# Reviewing a nanobody interface on a Rothia AraC effector-binding domain

The target is an AraC effector-binding domain-containing protein from Rothia, and the binder is a nanobody. The chemical problem is a mixed surface: a helix offers both greasy and acidic side chains, a neighbouring loop is small and polar, and the strands beside them carry charges of both signs. A binder has to fill the greasy parts without stranding charges or crowding the loop. Every structure and every outcome described here is computed; nothing has been measured at the bench.

Target: MSESEEIARIEHQPALVVAGLRETVDSAAGTSELWKKVVDSIKLAGASPEHAQQIAIVFGANAENKFDFMAGVVVDSRESAEKLSLNAAEVPAGEYAIVDVAGPAPLAAATGMDYLLGTFLPQRGLRAAGPTLEVFGPGNTNAEDYMMQVWIPVRSL

Starting nanobody: QVQLVESGGGLVQAGGSLRLSCAASGFTLSPLFTYWYRQAPGKEREWVAAIIGPRGVTRYADSVKGRFTISRDNAKNTVYLQMNSLKPEDTAVYYCNVLDEGGDDIGPDYWGQGTQVTVSA

The predicted pose of the binder on its target:
């Protein structure tokens, strides 16, 4: 889906707590090992990962194609993250630019981020106010019809 | 100390070309989200072009599509704006802007001092 501008919008979102693991990752190596560590930590704590809302946080990239990246799940508190042996990241309540994207998750997420940061925000005199969120939907993340969202907190330029 | 310096502006006749440069220094990590804006006298600053991310994805305002090209030279920490087929309406001060890459906190915006482009009829 290349015409994301019809479904991109600004919405208020409540605060979230994300329980996960944060590492510097190479774009070529992908993030599957980090996600496995997160899932394993949830299982070892006796919890079930199947019903958790998965969110990734993309903090930034450097010139060597590496990102500071957190793979995680939404939890109700910092204490819940500690019980899972995971780190807590607090995602503040506020205004977010949100776009729905389709396709295999790595490409879909990149497409949404590129659109929001490169076109949607600057056209509206807005700017990213924090890291990008990749909000995963259900199903096979490798499918051409896989759906997910990209969220970016915003402020006026 | 972080610094952005624009250069390459000047006076040119309509239909002409200029290449602007935005040289970055003092950043710990090479900036990957760079924007060009322009401001004509008495008007609000408007977005012109962006080059973003490690892959250097480019985006353009409708008013400059097909005439302007943004590019990046990572070895020189410099972003360029090639402006072709210039029109009097392109007359403005052009600013480069680097976005702090969306860390945990809102970081400062970095702006250059601007370079004047004047396009005569």
């Amino acid at each position: 889906m290349s015409e994301s501008e019809e479904i991109a919008r600004i919405e208020h979102q409540p605060a979230l707590v994300v329980a996960g693991l944060r590492e510097t990752v190479d774009s070529a190596a992908g993030t599957s090992e980090l996600w496995k560590k997160v899932v394993d930590s949830i299982k070892l704590a006796g919890a079930s990962p199947e019903h958790a809302q998965q969110i990734a946080i993309v903090f930034g990239a450097n010139a060597e194609n590496k990102f500071d990246f957190m793979a995680g799940v939404v939890v109700d508190s910092r204490e819940s993250a500690e019980k899972l042996s995971l780190n807590a990241a607090e995602v503040p309540a506020g205004e977010y630019a949100i776009v729905d994207v389709a396709g295999p998750a790595p490409l879909a997420a990149a497409t949404g981020m590129d659109y929001l940061l490169g076109t949607f925000l600057p056209q509206r005199g807005l700017r990213a106010a924090g890291p990008t969120l990749e909000v995963f939907g259900p199903g096979n993340t490798n499918a051409e019809d896989y759906m997910m969202q990209v969220w970016i907190p915003v402020r006026s330029l | 100390q972080v610094q952005l310096v624009e250069s390459g502006g000047g006076l040119v006749q309509a239909g002409g070309s200029l290449r602007l440069s935005c040289a970055a220094s003092g950043f710990t990590l090479s900036p990957l989200f760079t924007y060009w804006y322009r401001q004509a006298p008495g008007k609000e600053r408007e977005w012109v072009a962006a080059i973003i991310g490690p892959r250097g994805v480019t985006r353009y305002a409708d008013s400059v599509k097909g005439r302007f090209t943004i590019s990046r030279d990572n070895a020189k920490n410099t972003v360029y704006l090639q402006m072709n087929s210039l029109k009097p309406e392109d007359t403005a001060v052009y600013y480069c802007n680097v976005l702090d890459e969306g860390g945990d906190d809102i970081g400062p915006d970095y702006w250059g001092q601007g370079t004047q482009v004047t396009v005569s009829a």

Residues are numbered sequentially along each chain, not by an antibody scheme. In the starting design, CDR1 and CDR2 cover the target helix around D114 and L117 and the loop around N62, while CDR3 reaches target R22 and R127. This design is the first template. Each later design is compared with the template of the moment and replaces it only where stated.

## 1. L32I

The change is L32I, in CDR1. In the template, L32 packs against target N62.

This design is predicted to bind worse, so the template stays. The model finds no placement for I32 that it trusts, so no new contact can be read. Isoleucine is as greasy as leucine but branches closer to the backbone, and that difference in shape may be what matters.

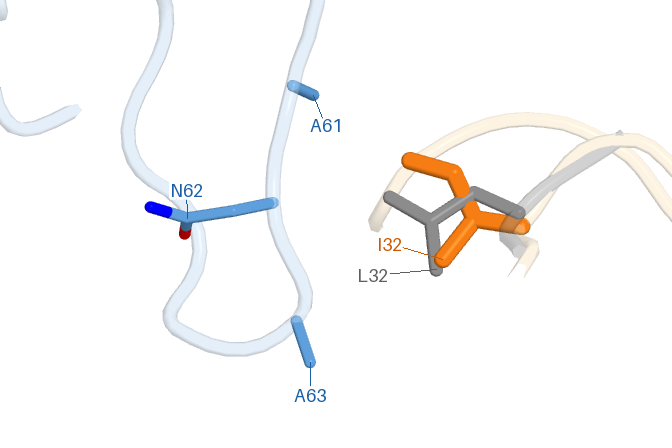
L32I near target A61, N62 and A63, with the old side chain gray, the new one orange and the target's residues blue; the variant is laid onto the earlier pose. Here and below, any dashes link polar atoms that lie close in one sampled model; only those that persist from model to model count as bonds in the text.

## 2. I52F

I52 sits in CDR2, against the target helix at D114, L117 and G118. The change, I52F, swaps a mid-sized aliphatic side chain for a bulky aromatic ring.

The change is predicted to destabilize the complex strongly, and the template is kept. F52 has no reliable modelled position. The ring is probably too large for the space beside the helix.

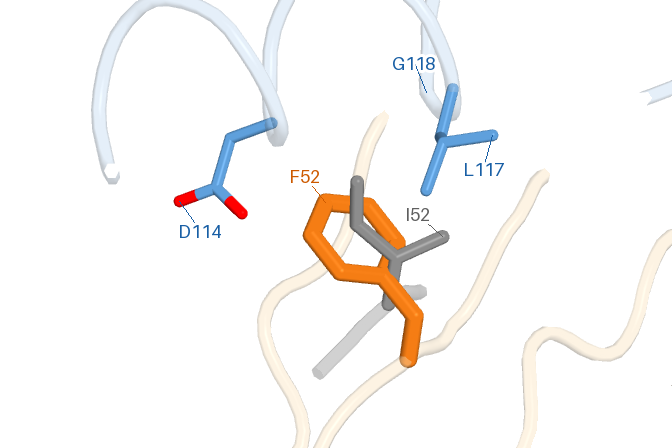
I52F beside target D114, L117 and G118.

## 3. V57T and D104T

Two changes come together. V57T is in CDR2, where V57 packs on target D114. D104T is in CDR3, where D104 forms a salt bridge with target R22 and also packs on target F59.

Predicted affinity is far lower, and neither change is carried forward. Neither threonine is placed with confidence. Threonine cannot supply the negative charge that pairs with R22, a plausible part of the loss, but the design does not separate the two positions.

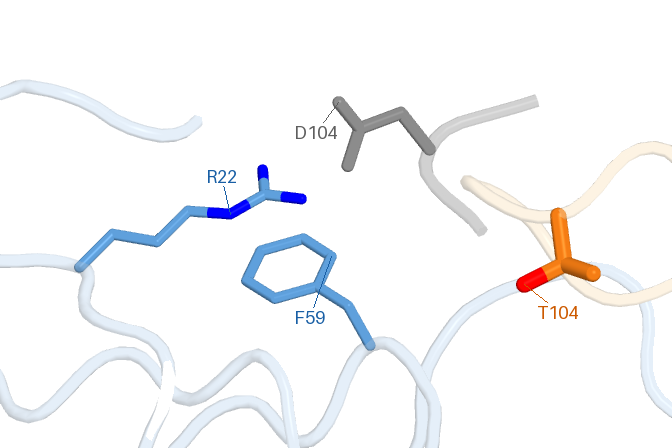
D104T near target R22 and F59, with the variant laid onto the earlier pose.

## 4. F33Y, L99F and D104S

This design combines three changes. F33Y is in CDR1, where F33 packs on target L117. L99F is in CDR3, where L99 only grazes target R127 and A128. D104S, also in CDR3, gives up the salt bridge to target R22 and the packing on F59.

The modelled interaction gets stronger, and all three changes enter the template. Y33 still packs on L117, F99 now lies firmly against R127 and A128, and S104 has no steady partner. The larger aromatic surface at 99 may outweigh the lost charge pair, though the gain cannot be assigned to any one change.

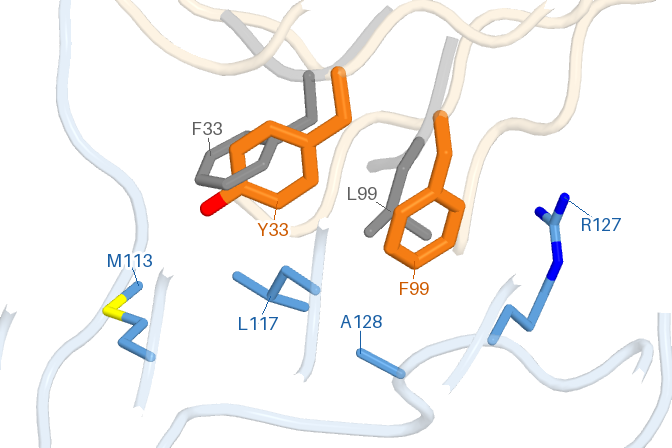
L99F and F33Y near target M113, L117, R127 and A128.

## 5. I52L

The change is I52L, in CDR2. In the current template, I52 packs on target D114 and G118.

This design is predicted to bind better, and L52 joins the template. L52 touches the same two target residues, while E101 in CDR3 gains packing on target L117. Leucine keeps the size and greasiness of isoleucine with a different branch, so a better fit is possible, but the contacts at 52 do not show one.

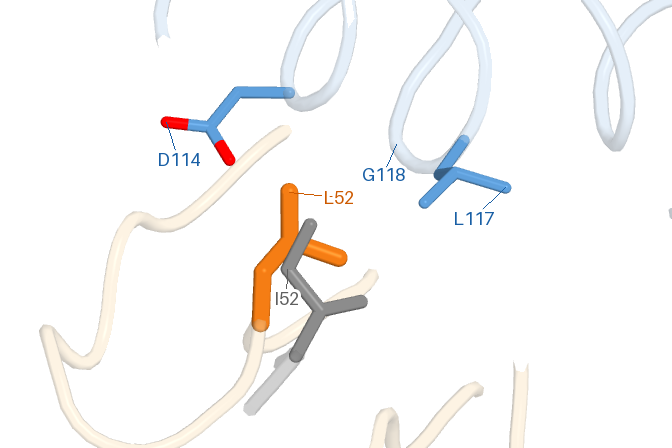
I52L beside target D114, L117 and G118.

## 6. E101M, G102L and S104D

Three neighbouring CDR3 residues change at once: E101M, G102L and S104D. E101 packs on target L117, G102 lies loosely near target F59 and G60, and S104 makes only slight contact with target R22 and F59.

Predicted affinity is essentially unchanged, and the template stays as it is. M101 packs on target G130 and P131, and its backbone hydrogen-bonds with that of G60. L102 lightly meets A61 and N62, and D104 forms a salt bridge with R22. These contacts look useful, so something may offset them; the model does not show what.

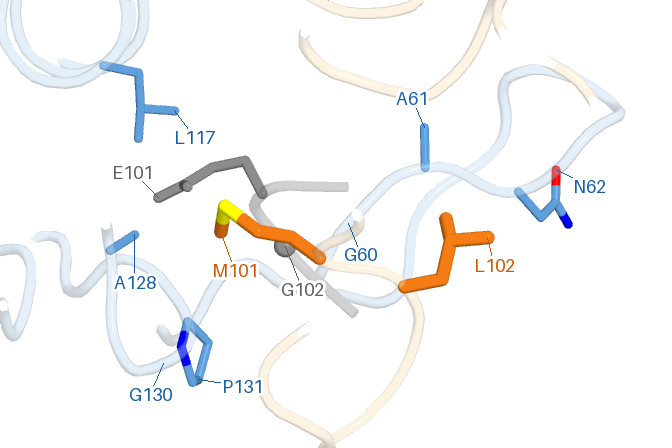
E101M and G102L near target G60, A61, N62, L117, A128, G130 and P131.

## 7. Y33G

The change is Y33G, in CDR1. It removes the whole side chain that packs on target L117.

The complex is predicted to be much less stable, and Y33 stays. The model has no confident position for G33. With no side chain, glycine cannot cover the greasy surface of L117, which probably explains the drop.

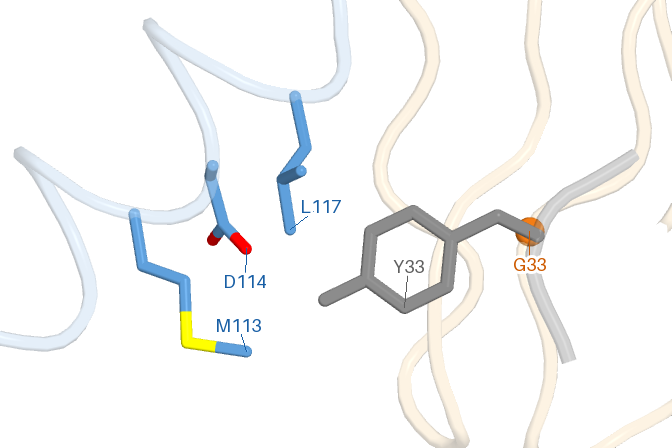
Y33G near target M113, D114 and L117, with the variant laid onto the earlier pose.

## 8. G103L

G103, in CDR3, lies lightly against target F59 and G60. The change is G103L.

This design is predicted to bind worse, and G103 is retained. The backbone of L103 gains a hydrogen bond to target R22, and V57 gains packing on target D114, but E101 loses its packing on L117. A greasy side chain may simply suit this polar, charged neighbourhood poorly.

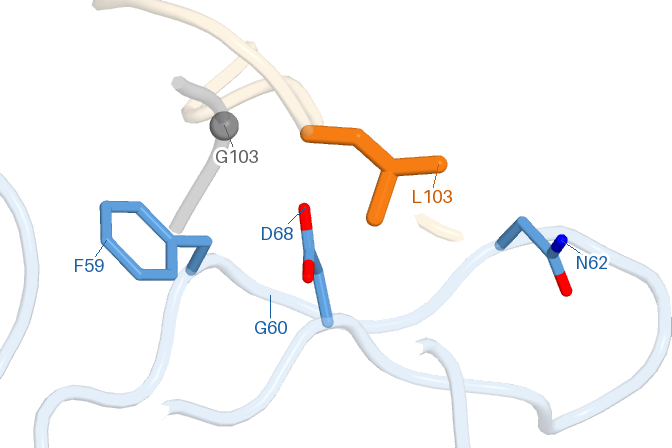
G103L near target F59, G60, N62 and D68.

## 9. G103R and S104D

Two adjacent CDR3 changes are made, G103R and S104D. G103 has only light contact with target F59 and G60, and S104 with R22 and F59.

The pair is predicted to stabilize the complex, and both changes enter the template. The R103 side chain forms a salt bridge with target D68 and a hydrogen bond to T24, while its backbone hydrogen-bonds to R22. D104 forms a salt bridge with R22, although it also sits near the like charge of D68. Matching opposite charges is the likely benefit, shared between the two changes.

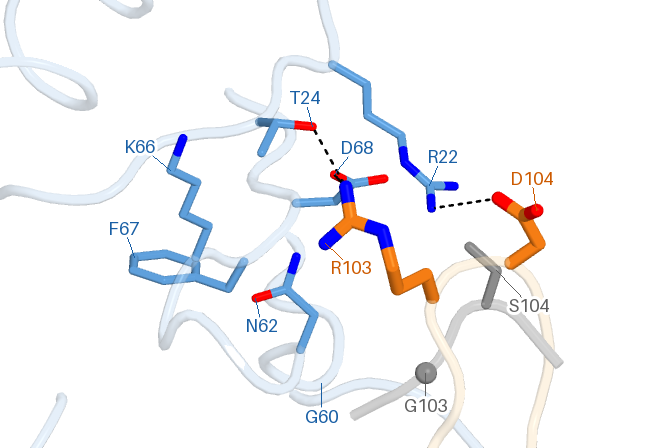
G103R and S104D near target R22, T24, G60, N62, K66, F67 and D68.

## 10. S30G and P31G

Both changes are in CDR1: S30G and P31G. S30 lightly touches target A63 and N65, while P31 packs on target A61, N62 and A63.

Predicted affinity falls sharply, and the template is unchanged. Neither glycine keeps a steady contact, and P54 in CDR2 loses its packing on N65. The missing proline surface is a likely contributor, but the two changes are not tested apart.

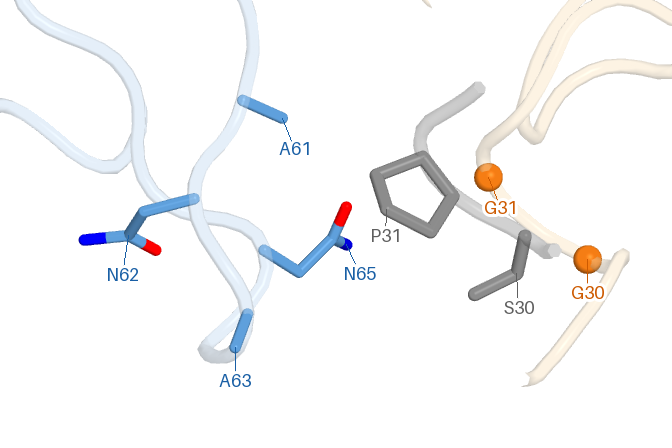
P31G and S30G near target A61, N62, A63 and N65.

## 11. P31M, F99M and R103Q

This design changes three residues: P31M in CDR1, and F99M and R103Q in CDR3. P31 packs on target A61, N62 and A63; F99 packs on R127 and A128; R103 pairs with D68 and also bonds to T24 and R22.

The modelled interaction becomes far weaker, and none of the changes is kept. M31 packs on A61 and N65, and M99 keeps only A128. Q103 retains the backbone hydrogen bond to R22 but not the side-chain links to T24 and D68. Neutral glutamine cannot replace the salt bridge, one plausible cost among three changes.

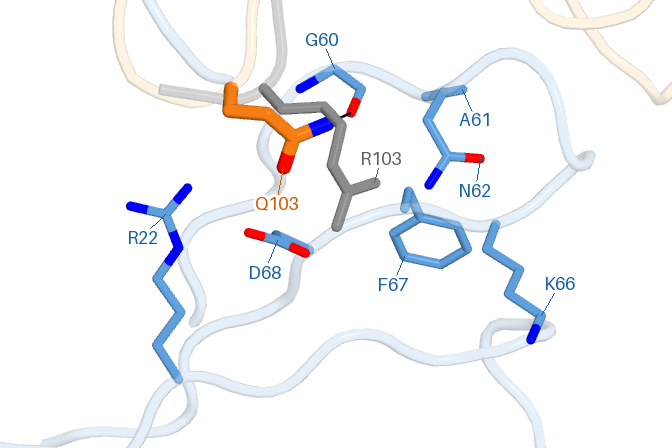
R103Q near target R22, G60, A61, N62, K66, F67 and D68.

## 12. G102S and D104L

The two changes are G102S and D104L, both in CDR3. G102 lies loosely near target F59 and G60, and D104 forms a salt bridge with target R22.

This design is predicted to bind much worse, so the template holds. S102 still only brushes F59. L104 packs on F59 but has no charge to offer R22, which may account for some of the loss. Contacts from P31 to A61 and from I106 to A129 also disappear.

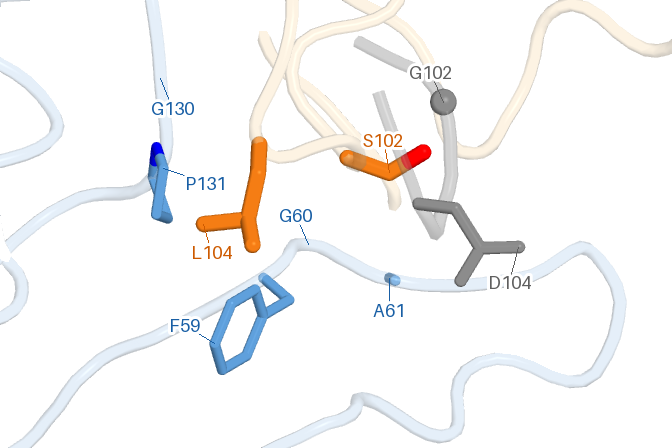
D104L and G102S near target F59, G60, A61, G130 and P131, with the old binder laid onto the new pose.

## 13. F99L

The single change is F99L, in CDR3. F99 packs on target R127 and A128.

The change is predicted to destabilize the complex severely, and F99 remains. L99 still packs on both target residues, and D109 even gains packing on R127, so the contacts do not explain the size of the drop. What leucine lacks is the flat aromatic face, which can sit well against an arginine.

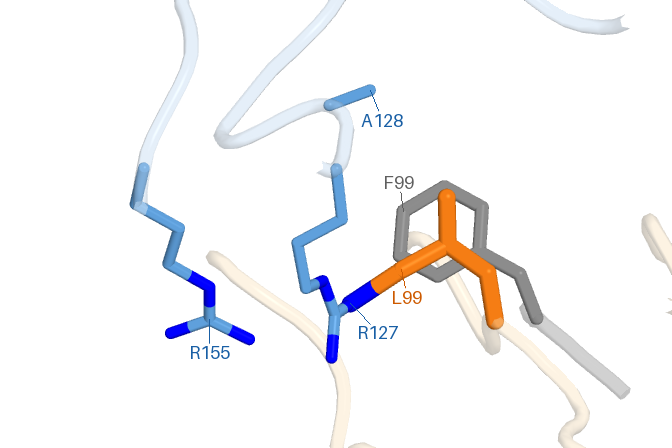
F99L near target R127, A128 and R155.

## 14. T28V, P31F and L52T

Three changes are combined: T28V and P31F in CDR1, and L52T in CDR2. T28 packs on target A63, P31 on A61, N62 and A63, and L52 on D114 and G118.

Predicted affinity is far lower, and all three changes are dropped. V28 has no steady contact, F31 keeps only A61, and T52 keeps only D114. Y33 gains a hydrogen bond to D114, and R55 gains packing on A110 and D114, without rescuing the design. Threonine's smaller greasy surface at 52 may contribute, but the loss is shared.

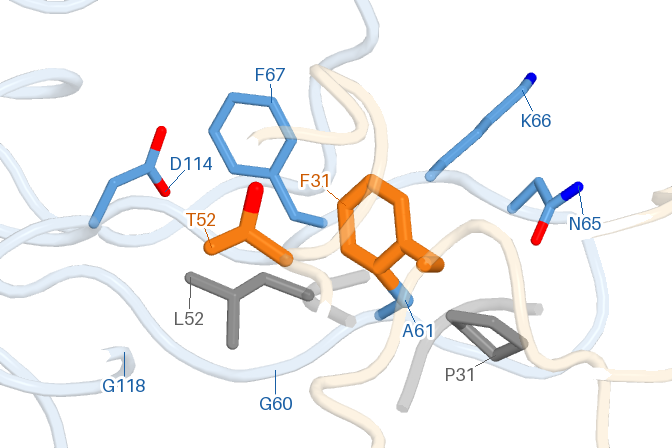
P31F and L52T near target G60, A61, N65, K66, F67, D114 and G118.

## 15. E101M

The change is E101M, in CDR3, tested alone. E101 lies loosely among target F59, G60, G130, P131 and T132.

This design is predicted to bind better, and M101 enters the template. M101 packs on target G60, L117 and A128, and nearby I106 also gains packing on A128. A flexible, greasy side chain probably suits this surface better than a charged one with no partner.

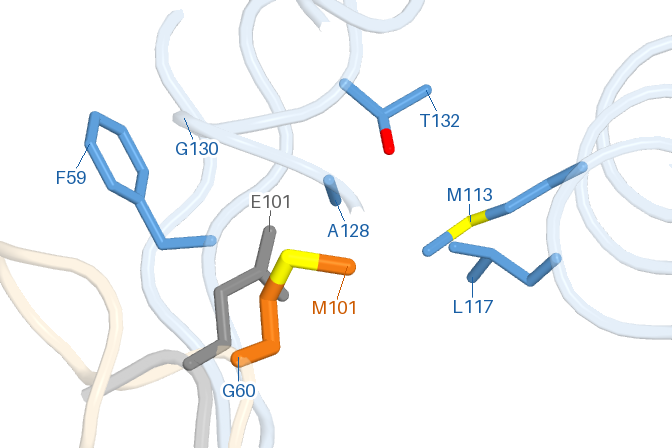
E101M near target F59, G60, M113, L117, A128, G130 and T132.

## 16. Y33E

The change is Y33E, in CDR1, at the residue that packs on target L117.

The complex is predicted to be far less stable, and Y33 stays. E33 only skims target M113, L117 and A128, and the whole pose shifts. Y35 loses its side-chain hydrogen bond to the L117 backbone and its packing on P122. A negative charge against such greasy neighbours is a likely cause.

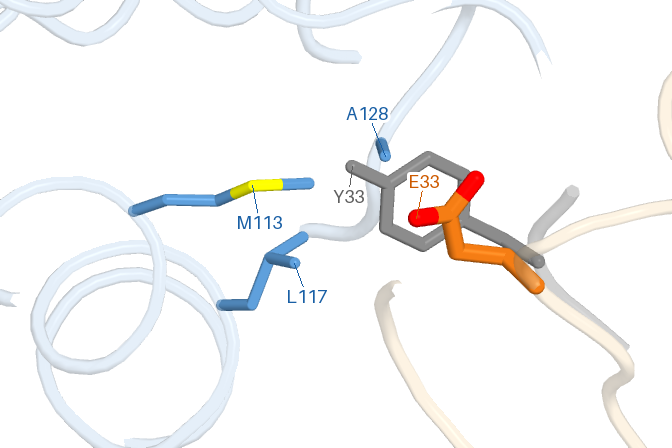
Y33E near target M113, L117 and A128, with the old binder laid onto the new pose.

## 17. G102N

G102, in CDR3, shares a backbone-to-backbone hydrogen bond with target G60. The change is G102N.

The modelled interaction gets weaker, and G102 is kept. N102 packs on G60 and N62, and its side chain hydrogen-bonds to the A61 backbone. Yet R103 loses its backbone bond to R22, and Y37 its hydrogen bond to R127. The added side chain may disturb its neighbours more than it helps.

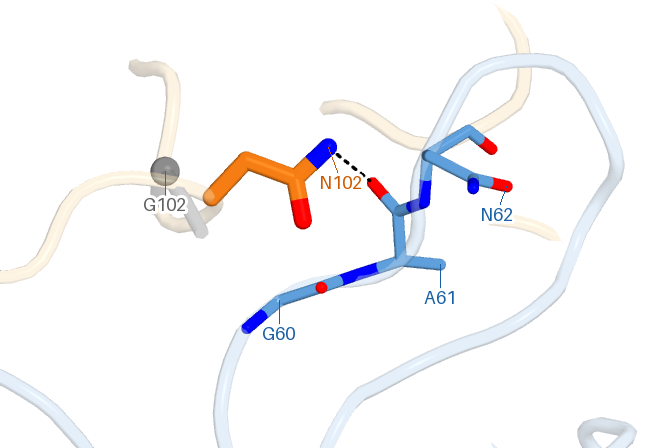
G102N near target G60, A61 and N62.

## 18. R103D

The change is R103D, in CDR3. R103 forms a salt bridge with target D68 and a backbone hydrogen bond to R22, although its own positive charge also lies near R22.

This design is predicted to bind worse, and R103 remains. D103 makes only slight contact with R22 and F59, and M101 loses its packing on A128. Aspartate carries the same charge as D68, so it cannot replace the salt bridge.

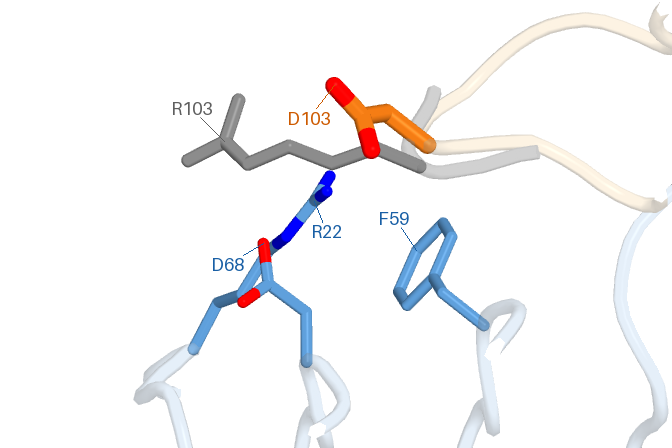
R103D near target R22, F59 and D68.

## The best design

The best design is the template set by E101M. It differs from the start by F33Y, I52L, L99F, E101M and G103R; position 104 is aspartate again. Its predicted affinity is far higher than that of the start, and its modelled interface is confident.

Best nanobody: QVQLVESGGGLVQAGGSLRLSCAASGFTLSPLYTYWYRQAPGKEREWVAAILGPRGVTRYADSVKGRFTISRDNAKNTVYLQMNSLKPEDTAVYYCNVFDMGRDDIGPDYWGQGTQVTVSA

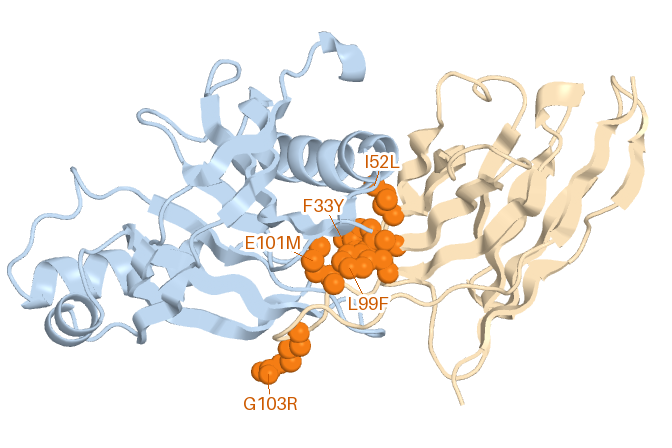
The whole complex, with the target pale blue, the binder pale orange and the side chains that differ from the start shown as orange spheres.

## What this target wants from a binder

The predictions favor a large aromatic at binder position 33, over target L117: glycine and glutamate both fail badly there, while tyrosine's edge over phenylalanine is never isolated. At 52, beside D114 and G118, they favor leucine over isoleucine and speak against a phenylalanine ring; threonine fares badly only in a combined design.

In CDR3, phenylalanine at 99 suits target R127 and A128, and the return to leucine is costly. Methionine at 101 helps when tested alone on the later template. Glycine at 102 looks safest, since asparagine lowers predicted affinity, though leucine in a combined design is neutral. Arginine at 103 suits target D68; leucine (tested in place of glycine) and aspartate (in place of arginine) both do worse.

Aspartate at 104 can pair with target R22, but its value is less certain: one design improves without it, and every change there comes with others. Proline at 31 also seems worth keeping, though its replacements are tested only in combinations. Overall, the predictions favor greasy and aromatic cover for L117 and A128, opposite charges for D68 and R22, and little added bulk beside G60. They advise against a negative charge facing L117 or D68.